Side-chain swaps in a minibinder for ribosomal protein uS5c

The starting design is a helical minibinder of 77 residues, set against a largely loop-built surface of small ribosomal subunit protein uS5c from Ochrophyta. Every structure here is a computed model, and every binding outcome is a prediction drawn from such models.

Target: MVQEKNTNRNNNRANTNWVRKVVKVRRITKVVKGGKKLRFGALVIIGNEKGLVGVGVGKADDVVEAVKKAANDGRRNLIMVPLTKTFSIPHVSTGQFGASNVLLKPASAGSGVIAGGSVRTLLEAAGVQNIMAKQLGSNNLLNNARATVCALQALKTLK

Starting binder: SDEEEIYLRTVEGLSKEEIKEIILNQVENQYGKDAAKRIKKELKKIKLPLNLMRLLVRVMMGKDSFEQIIEFAKKLQ

The two are predicted to dock like this:
């Protein structure tokens, strides 16, 4: 029962003001006393579509809790994106994390988000509406998301 | 400053509790647990949401020492 974000003040449910996107859920087999136990890992992107965005990971005994933990992790690692008036970025930027390399280029109004995978999800959650992104290395979803964060953190505000 | 005003848009619409939570997490991440405990005392004294937003933006910009952050927080009271 996800509510549309919308009404501004007096909102007492945090998830109505936040976009939460589950990028990946994976099964983790853990050997415990008495056999094998399934755990779950989640990669979640959280953002307010106004420039605030975070990438989080979480693990738990069930998917719902793993996603919840990942969302909380993302909330602890938020960054600010200096969106232009056309909801793009101020200049070209690159980011690297592990073997992942992401290039971000500003795009004019109406271009849309030209990106794939976790990069697209992260840019949309941040409120970017006009941008071009290229993945120049690994296809790893987590590392590409983190490389994108690095590229966004390197942005400088322009007058 | 002009840079801070640009970033205020990113944190508009957050509740006071959300802003305080994010400030505490960011201060702990950047400056450590002792800093987070110190800023928590000052956060209780800041009444206006706009002042909490300004503090959040200043912390997230990452350009200041913790001593500069705590002094700024005291000025916002």
């Amino acid at each position: 029962m996800v509510q549309e974000k919308n009404t501004n003040r007096n909102n007492n449910r945090a998830n109505t003001n936040w976009v939460r996107k589950v990028v990946k859920v994976r099964r983790i087999t853990k050997v415990v006393k008495g056999g094998k136990k399934l755990r779950f890992g989640a990669l979640v992107i959280i953002g307010n579509e106004k420039g605030l965005v975070g990438v989080g990971v979480g693990k738990a005994d069930d998917v719902v809790e793993a996603v919840k933990k990942a969302a909380n992790d993302g909330r602890r690692n938020l960054i600010m994106v200096p969106l232009t008036k056309t909801f793009s970025i101020p200049h070209v930027s690159t980011g690297q994390f592990g073997a992942s390399n992401v290039l971000l280029k500003p795009a004019s109004a109406g271009s849309g988000v030209i990106a794939g995978g976790s990069v697209r999800t992260l840019l949309e959650a941040a409120g970017v509406q006009n941008i071009m992104a290229k993945q120049l290395g690994s296809n790893n979803l987590l590392n590409n998301a983190r490389a994108t964060v690095c590229a966004l953190q390197a942005l400088k505000t322009l007058k | 400053s002009d840079e801070e005003e640009i970033y205020l848009r990113t944190v508009e619409g957050l509740s006071k509790e959300e802003i305080k939570e994010i400030i505490l997490n960011q201060v702990e991440n950047q400056y450590g647990k002792d800093a987070a405990k110190r800023i928590k005392k000052e956060l209780k004294k800041i009444k206006l949401p706009l002042n909490l937003m300004r503090l959040l933006v200043r912390v997230m910009m990452g350009k200041d020492s913790f001593e500069q952050i705590i002094e700024f927080a005291k000025k916002l009271q």

On the binder's first helix, Glu3, Ile6 and Tyr7 rest against target Thr157, with Tyr7 also covering target Met80 and Pro82. Binder Thr10 and Val11 meet the target loop from Asn48 to Leu52, while binder Leu14 and Glu18 engage target Trp18. Along the second helix, Ile22 touches target Leu78, and Asn25 and Asn29 meet target Arg76. Met60, on the fourth helix, lies against target Leu52, Leu78, Ile79 and Met80. All swaps are in the binder, each made on the running best.

Thr10→Tyr ranks far lower than the starting design. Threonine hydrogen-bonds through its backbone to target Asn48 and sits against Gly51, whereas the mutant cannot be placed reliably. An aromatic ring is probably too large for so close an approach.

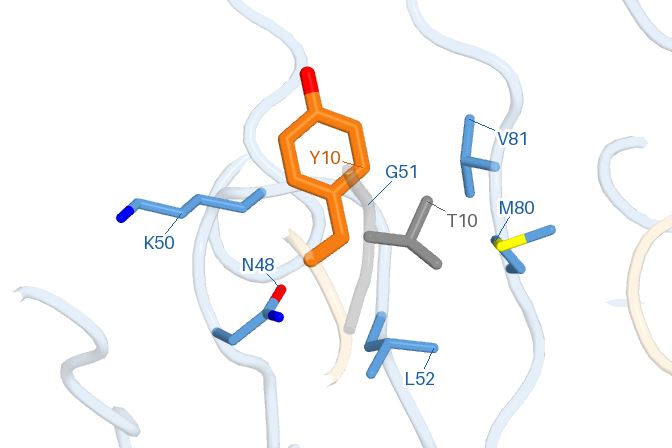
Thr10→Tyr near target Asn48, Gly51 and Leu52, with the old side chain gray, the new one orange and target residues blue. Throughout, dashed lines are the polar contacts of just the one model drawn; the discussion ignores those that don't recur across predictions.

Leu14→Phe underperforms badly in silico. This loop leucine leans on target Trp18, and with phenylalanine the binding mode becomes uncertain. Both are hydrophobic, so shape is the likelier problem.

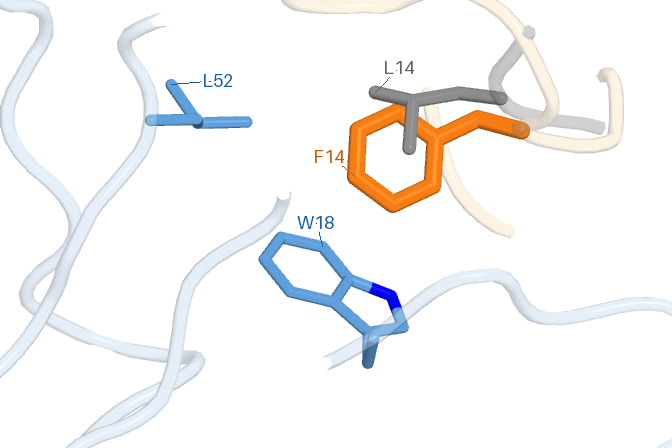
Leu14→Phe beside target Trp18 and Leu52.

Asn29→Asp is predicted to destabilize the complex severely. Asparagine hydrogen-bonds to the backbone of target Arg76, but the mutant yields no dependable arrangement. Aspartate is similar in size yet cannot donate a hydrogen bond, which may be what this spot requires.

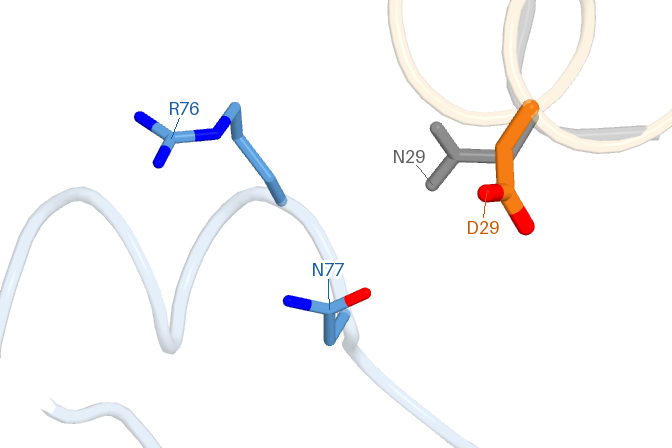
Asn29→Asp, overlaid on the earlier design's pose, with target Arg76 and Asn77.

Asn29→Gln + Met61→Val ranks higher and becomes the running best. Glutamine keeps an amide but bonds to target Asn77 instead of the Arg76 backbone. Position 61, on the fourth helix, only grazes target Met80 before and after. Neither swap can be credited separately.

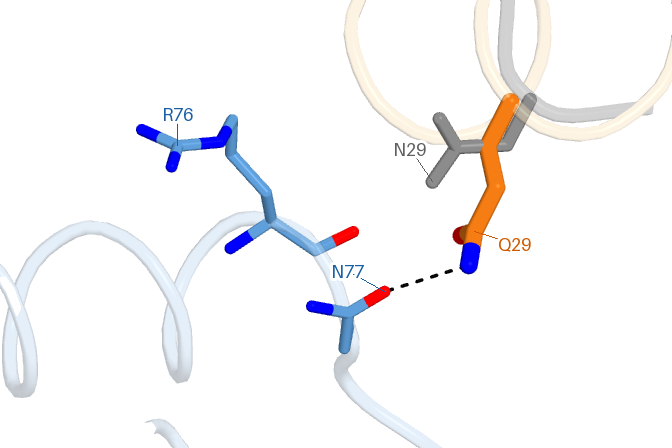
Asn29→Gln with target Arg76 and Asn77.

Gln29→Asn + Leu48→Ser outperforms that design in silico, and both swaps are kept. Asn29 recovers its bond to the target Arg76 backbone, while binder loop position 48 has no lasting target contact in either form. Elsewhere, binder Thr10 gains a bond to the target Lys50 backbone, and Val11 loses touch with target Leu52. With position 29 restored, the net advance over the start rests on Ser48 and Val61 together, perhaps through indirect effects on the binder's fold.

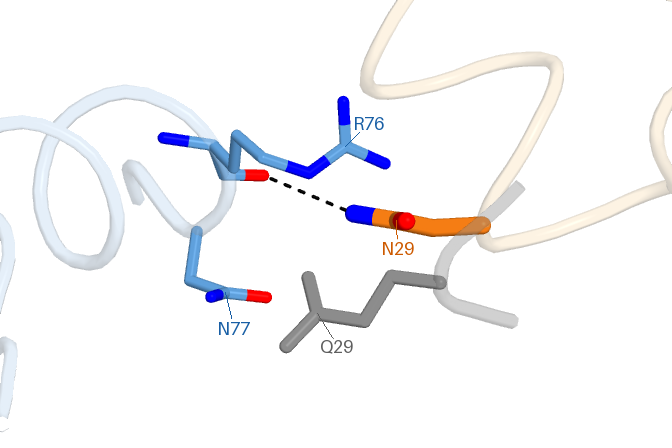
Gln29→Asn with target Arg76 and Asn77.

Thr10→Asn is predicted to stabilize the complex further and is carried forward. Asparagine retains the contacts with target Asn48 and Gly51, gives up those with Lys50, Leu52 and Met80, and bonds to the Val81 backbone. Binder Val11 regains target Leu52, while Glu3 eases off target Thr157. A compact amide seems able to reach a new backbone partner without tyrosine's bulk.

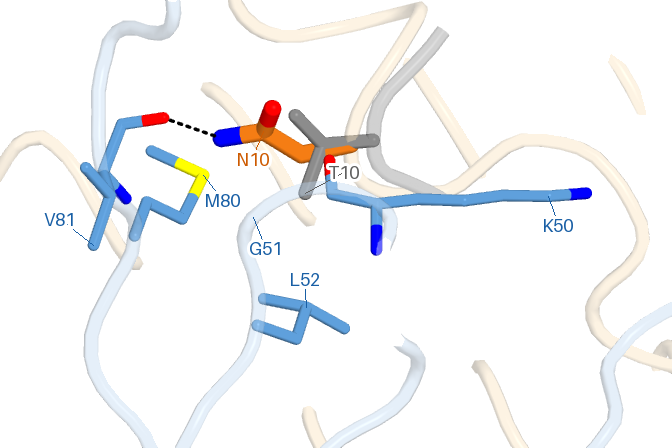
Thr10→Asn among target Lys50, Gly51, Leu52, Met80 and Val81.

With Ile22→Val, the mutant ranks far below the running best. Valine still touches target Leu78, but the binder shifts position. The missing carbon may be needed to seat the second helix.

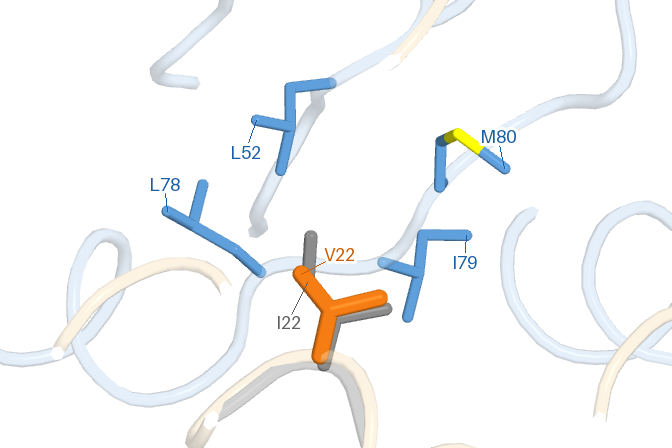
Ile22→Val, with the old binder overlaid on the new pose, near target Leu52, Leu78, Ile79 and Met80.

Ile6→Trp + Val11→Tyr underperforms by a wide margin. Isoleucine fits against target Pro82 and Thr157, and valine against Leu52; the mutant has no trustworthy placement. Either large ring, or both, could crowd the first helix away from the target.

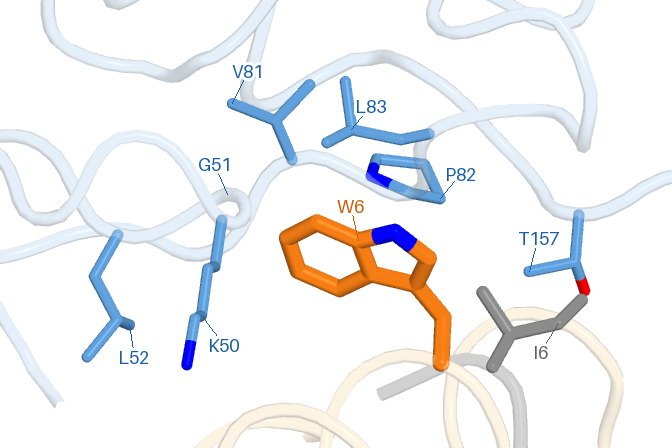
Ile6→Trp, overlaid on the earlier design's pose, near target Pro82, Leu83 and Thr157.

Tyr7→Leu + Asn25→Ser also ranks much lower. Leucine keeps target Met80 and Pro82 but misses Thr157, and serine touches target Arg76 without asparagine's hydrogen bond. Binder Gln26 gains a bond to the Arg76 backbone, but Glu28 loses its salt bridge to that arginine and Ile6 leaves target Pro82. Two parts of the interface appear to loosen at once, so the cost cannot be divided.

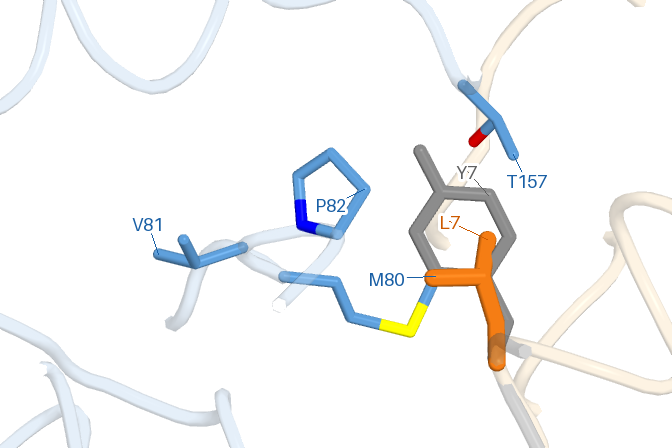
Tyr7→Leu with target Met80, Pro82 and Thr157.

Glu3→Ser + Tyr7→Leu is predicted to destabilize the complex. Glutamate only brushed target Thr157, whereas serine bonds to the Lys159 backbone, and leucine here retains tyrosine's partners. Binder Asn10 picks up target Met80, but Ile6 loses target Pro82 and Thr157. Since Ile6 leaves Pro82 in both Leu7 mutants, tyrosine may help position its neighbor.

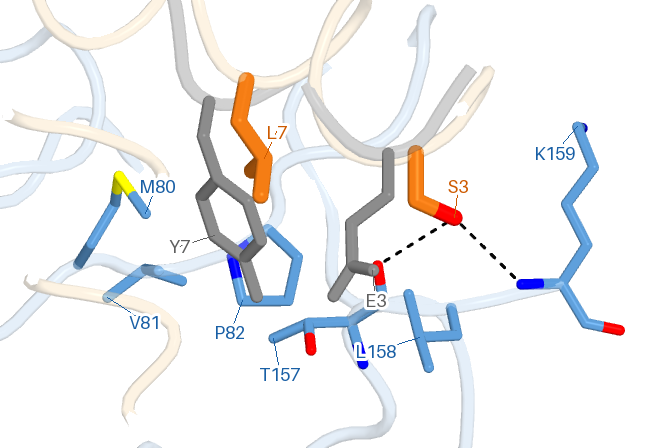
Glu3→Ser + Tyr7→Leu near target Met80, Pro82, Thr157 and Lys159.

For Tyr7→Phe + Glu12→Tyr, the predicted destabilization is large. Tyr7 had covered target Met80, Pro82 and Thr157, and loop residue Glu12 had made a backbone hydrogen bond with target Lys50. The mutant's placement is too uncertain to tell whether the lost hydroxyl, the lost charge or the added ring matters.

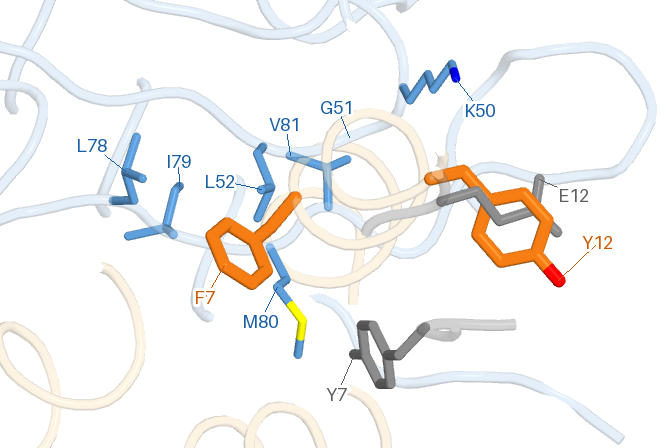
Tyr7→Phe + Glu12→Tyr, overlaid on the earlier design's pose, near target Lys50, Leu52 and Met80.

Ile6→His ranks far lower. Histidine still meets target Pro82 and Thr157 and adds a bond to the Leu83 backbone, while binder Val61 settles against target Met80. These contacts do not explain the drop, although a polar ring may suit the spot less well than an aliphatic chain.

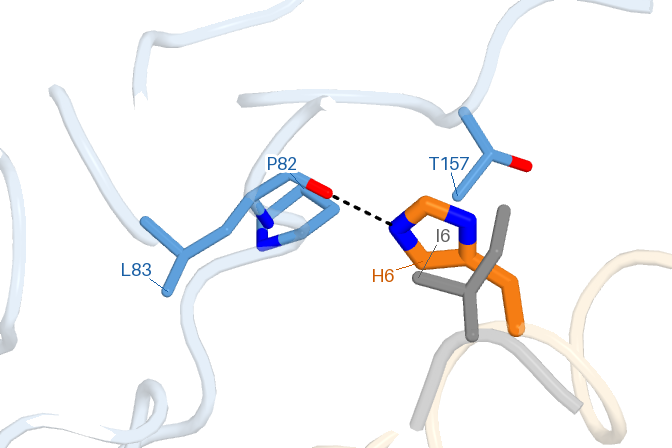
Ile6→His with target Pro82, Leu83 and Thr157.

Glu12→Arg underperforms in silico. The backbone bond with target Lys50 disappears, leaving only glancing contact with Thr16 and Lys50, though binder Glu3 returns to target Thr157. Replacing a negative charge with a positive one beside a lysine is plausibly unfavorable.

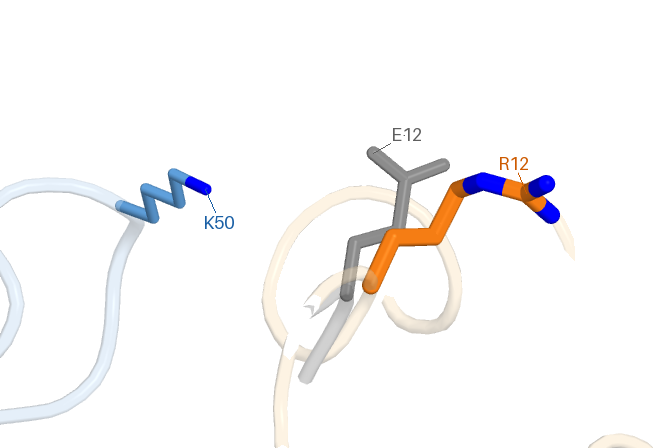
Glu12→Arg beside target Lys50.

Glu17→Asp + Phe72→Leu ranks about level with the running best and is not adopted. These positions, on the second and fifth helices, stay clear of the target before and after, which fits the lack of change.

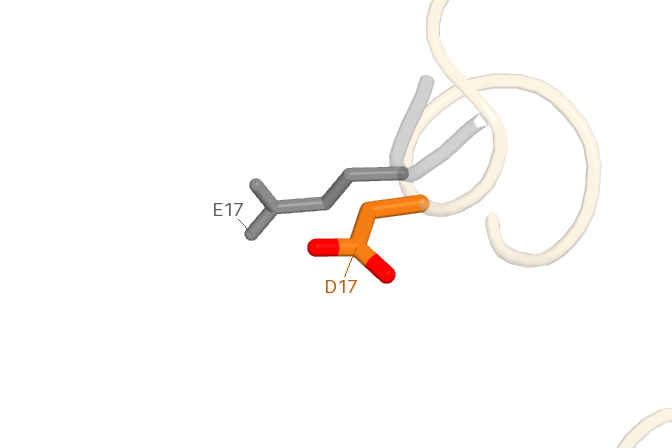
Glu17→Asp, with no target residue close enough to draw.

Glu21→Lys + Asn25→Gly is predicted to destabilize the complex greatly. Position 21 does not engage the target in either form, but glycine loses asparagine's hydrogen bond to target Arg76 and scarcely reaches it. Glycine may also weaken the helix, and the charge reversal could contribute.

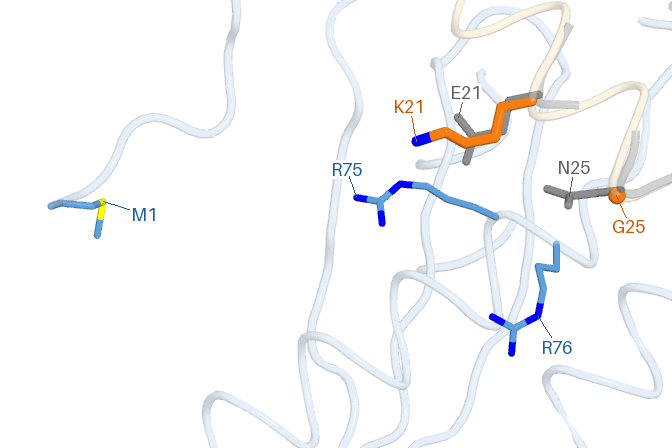
Glu21→Lys + Asn25→Gly near target Arg75 and Arg76.

Glu28→Asp leaves the ranking essentially unchanged, so Glu28 stays. Both acids form a salt bridge with target Arg76, suggesting that its flexible side chain accommodates either length.

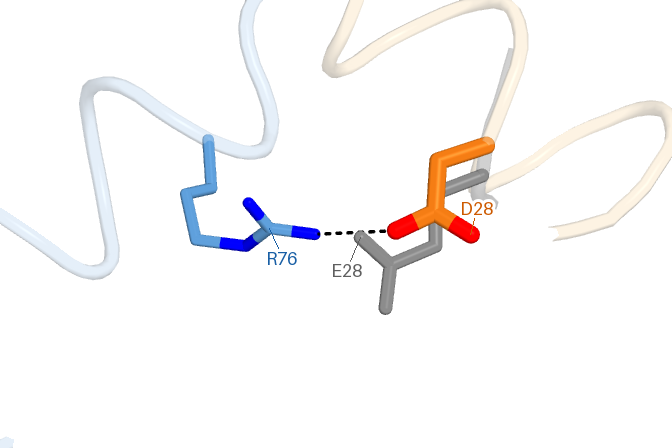
Glu28→Asp with target Arg76.

Asn25→Val ranks lower. Valine lies against target Arg76 but cannot hydrogen-bond to it, and new contacts from binder Glu3 to target Thr157 and from Leu56 and Val61 to target Met80 do not compensate. Serine, glycine and valine all lose this bond, and this single swap gives the clearest sign that it matters.

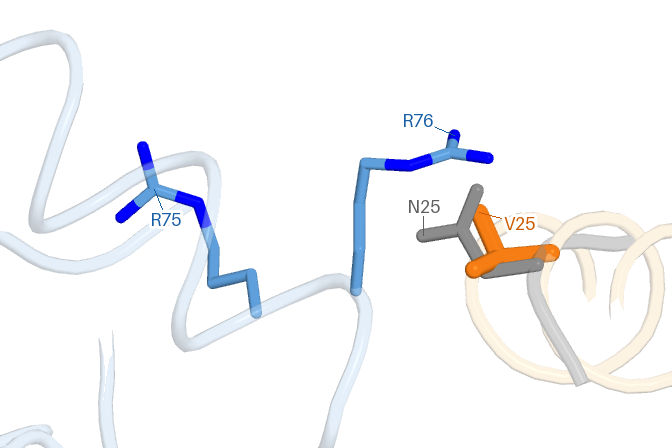
Asn25→Val near target Arg75 and Arg76.

The best design overall carries Thr10→Asn + Leu48→Ser + Met61→Val. It ranks far above the start, and its interface is predicted with confidence.

Final binder: SDEEEIYLRNVEGLSKEEIKEIILNQVENQYGKDAAKRIKKELKKIKSPLNLMRLLVRVMVGKDSFEQIIEFAKKLQ

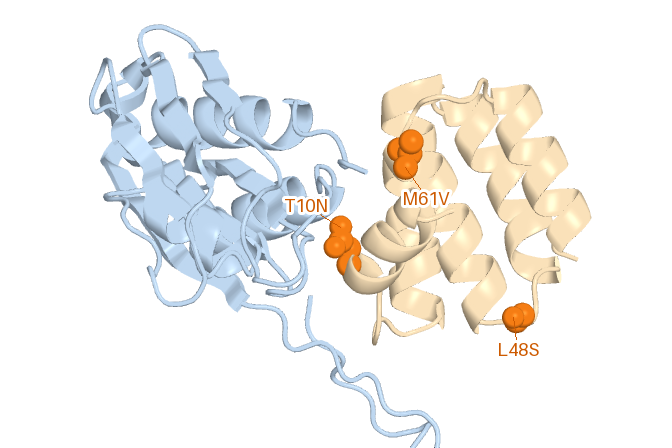
The final complex, with the target pale blue, the binder pale orange and side chains that differ from the start as orange spheres.

Against this target, the predictions favor closely fitted hydrophobic side chains: binder Ile6 and Tyr7 around target Pro82 and Thr157, Leu14 against target Trp18, and Ile22 against target Leu78. Binder Val11 and Met60 complete the modeled cover of target Leu52 and Leu78 to Met80, though Val11 was never changed alone and Met60 never at all.

Among polar positions, they favor binder Asn10 reaching the target Val81 backbone and Glu12 beside target Lys50. Around target Arg76, they favor Asn25 and an amide at binder position 29, with either acid serving at 28. They disfavor aromatic rings at binder positions 6, 10 and 14, a shorter side chain at 22, arginine at 12, aspartate at 29 and loss of the hydrogen bond at 25.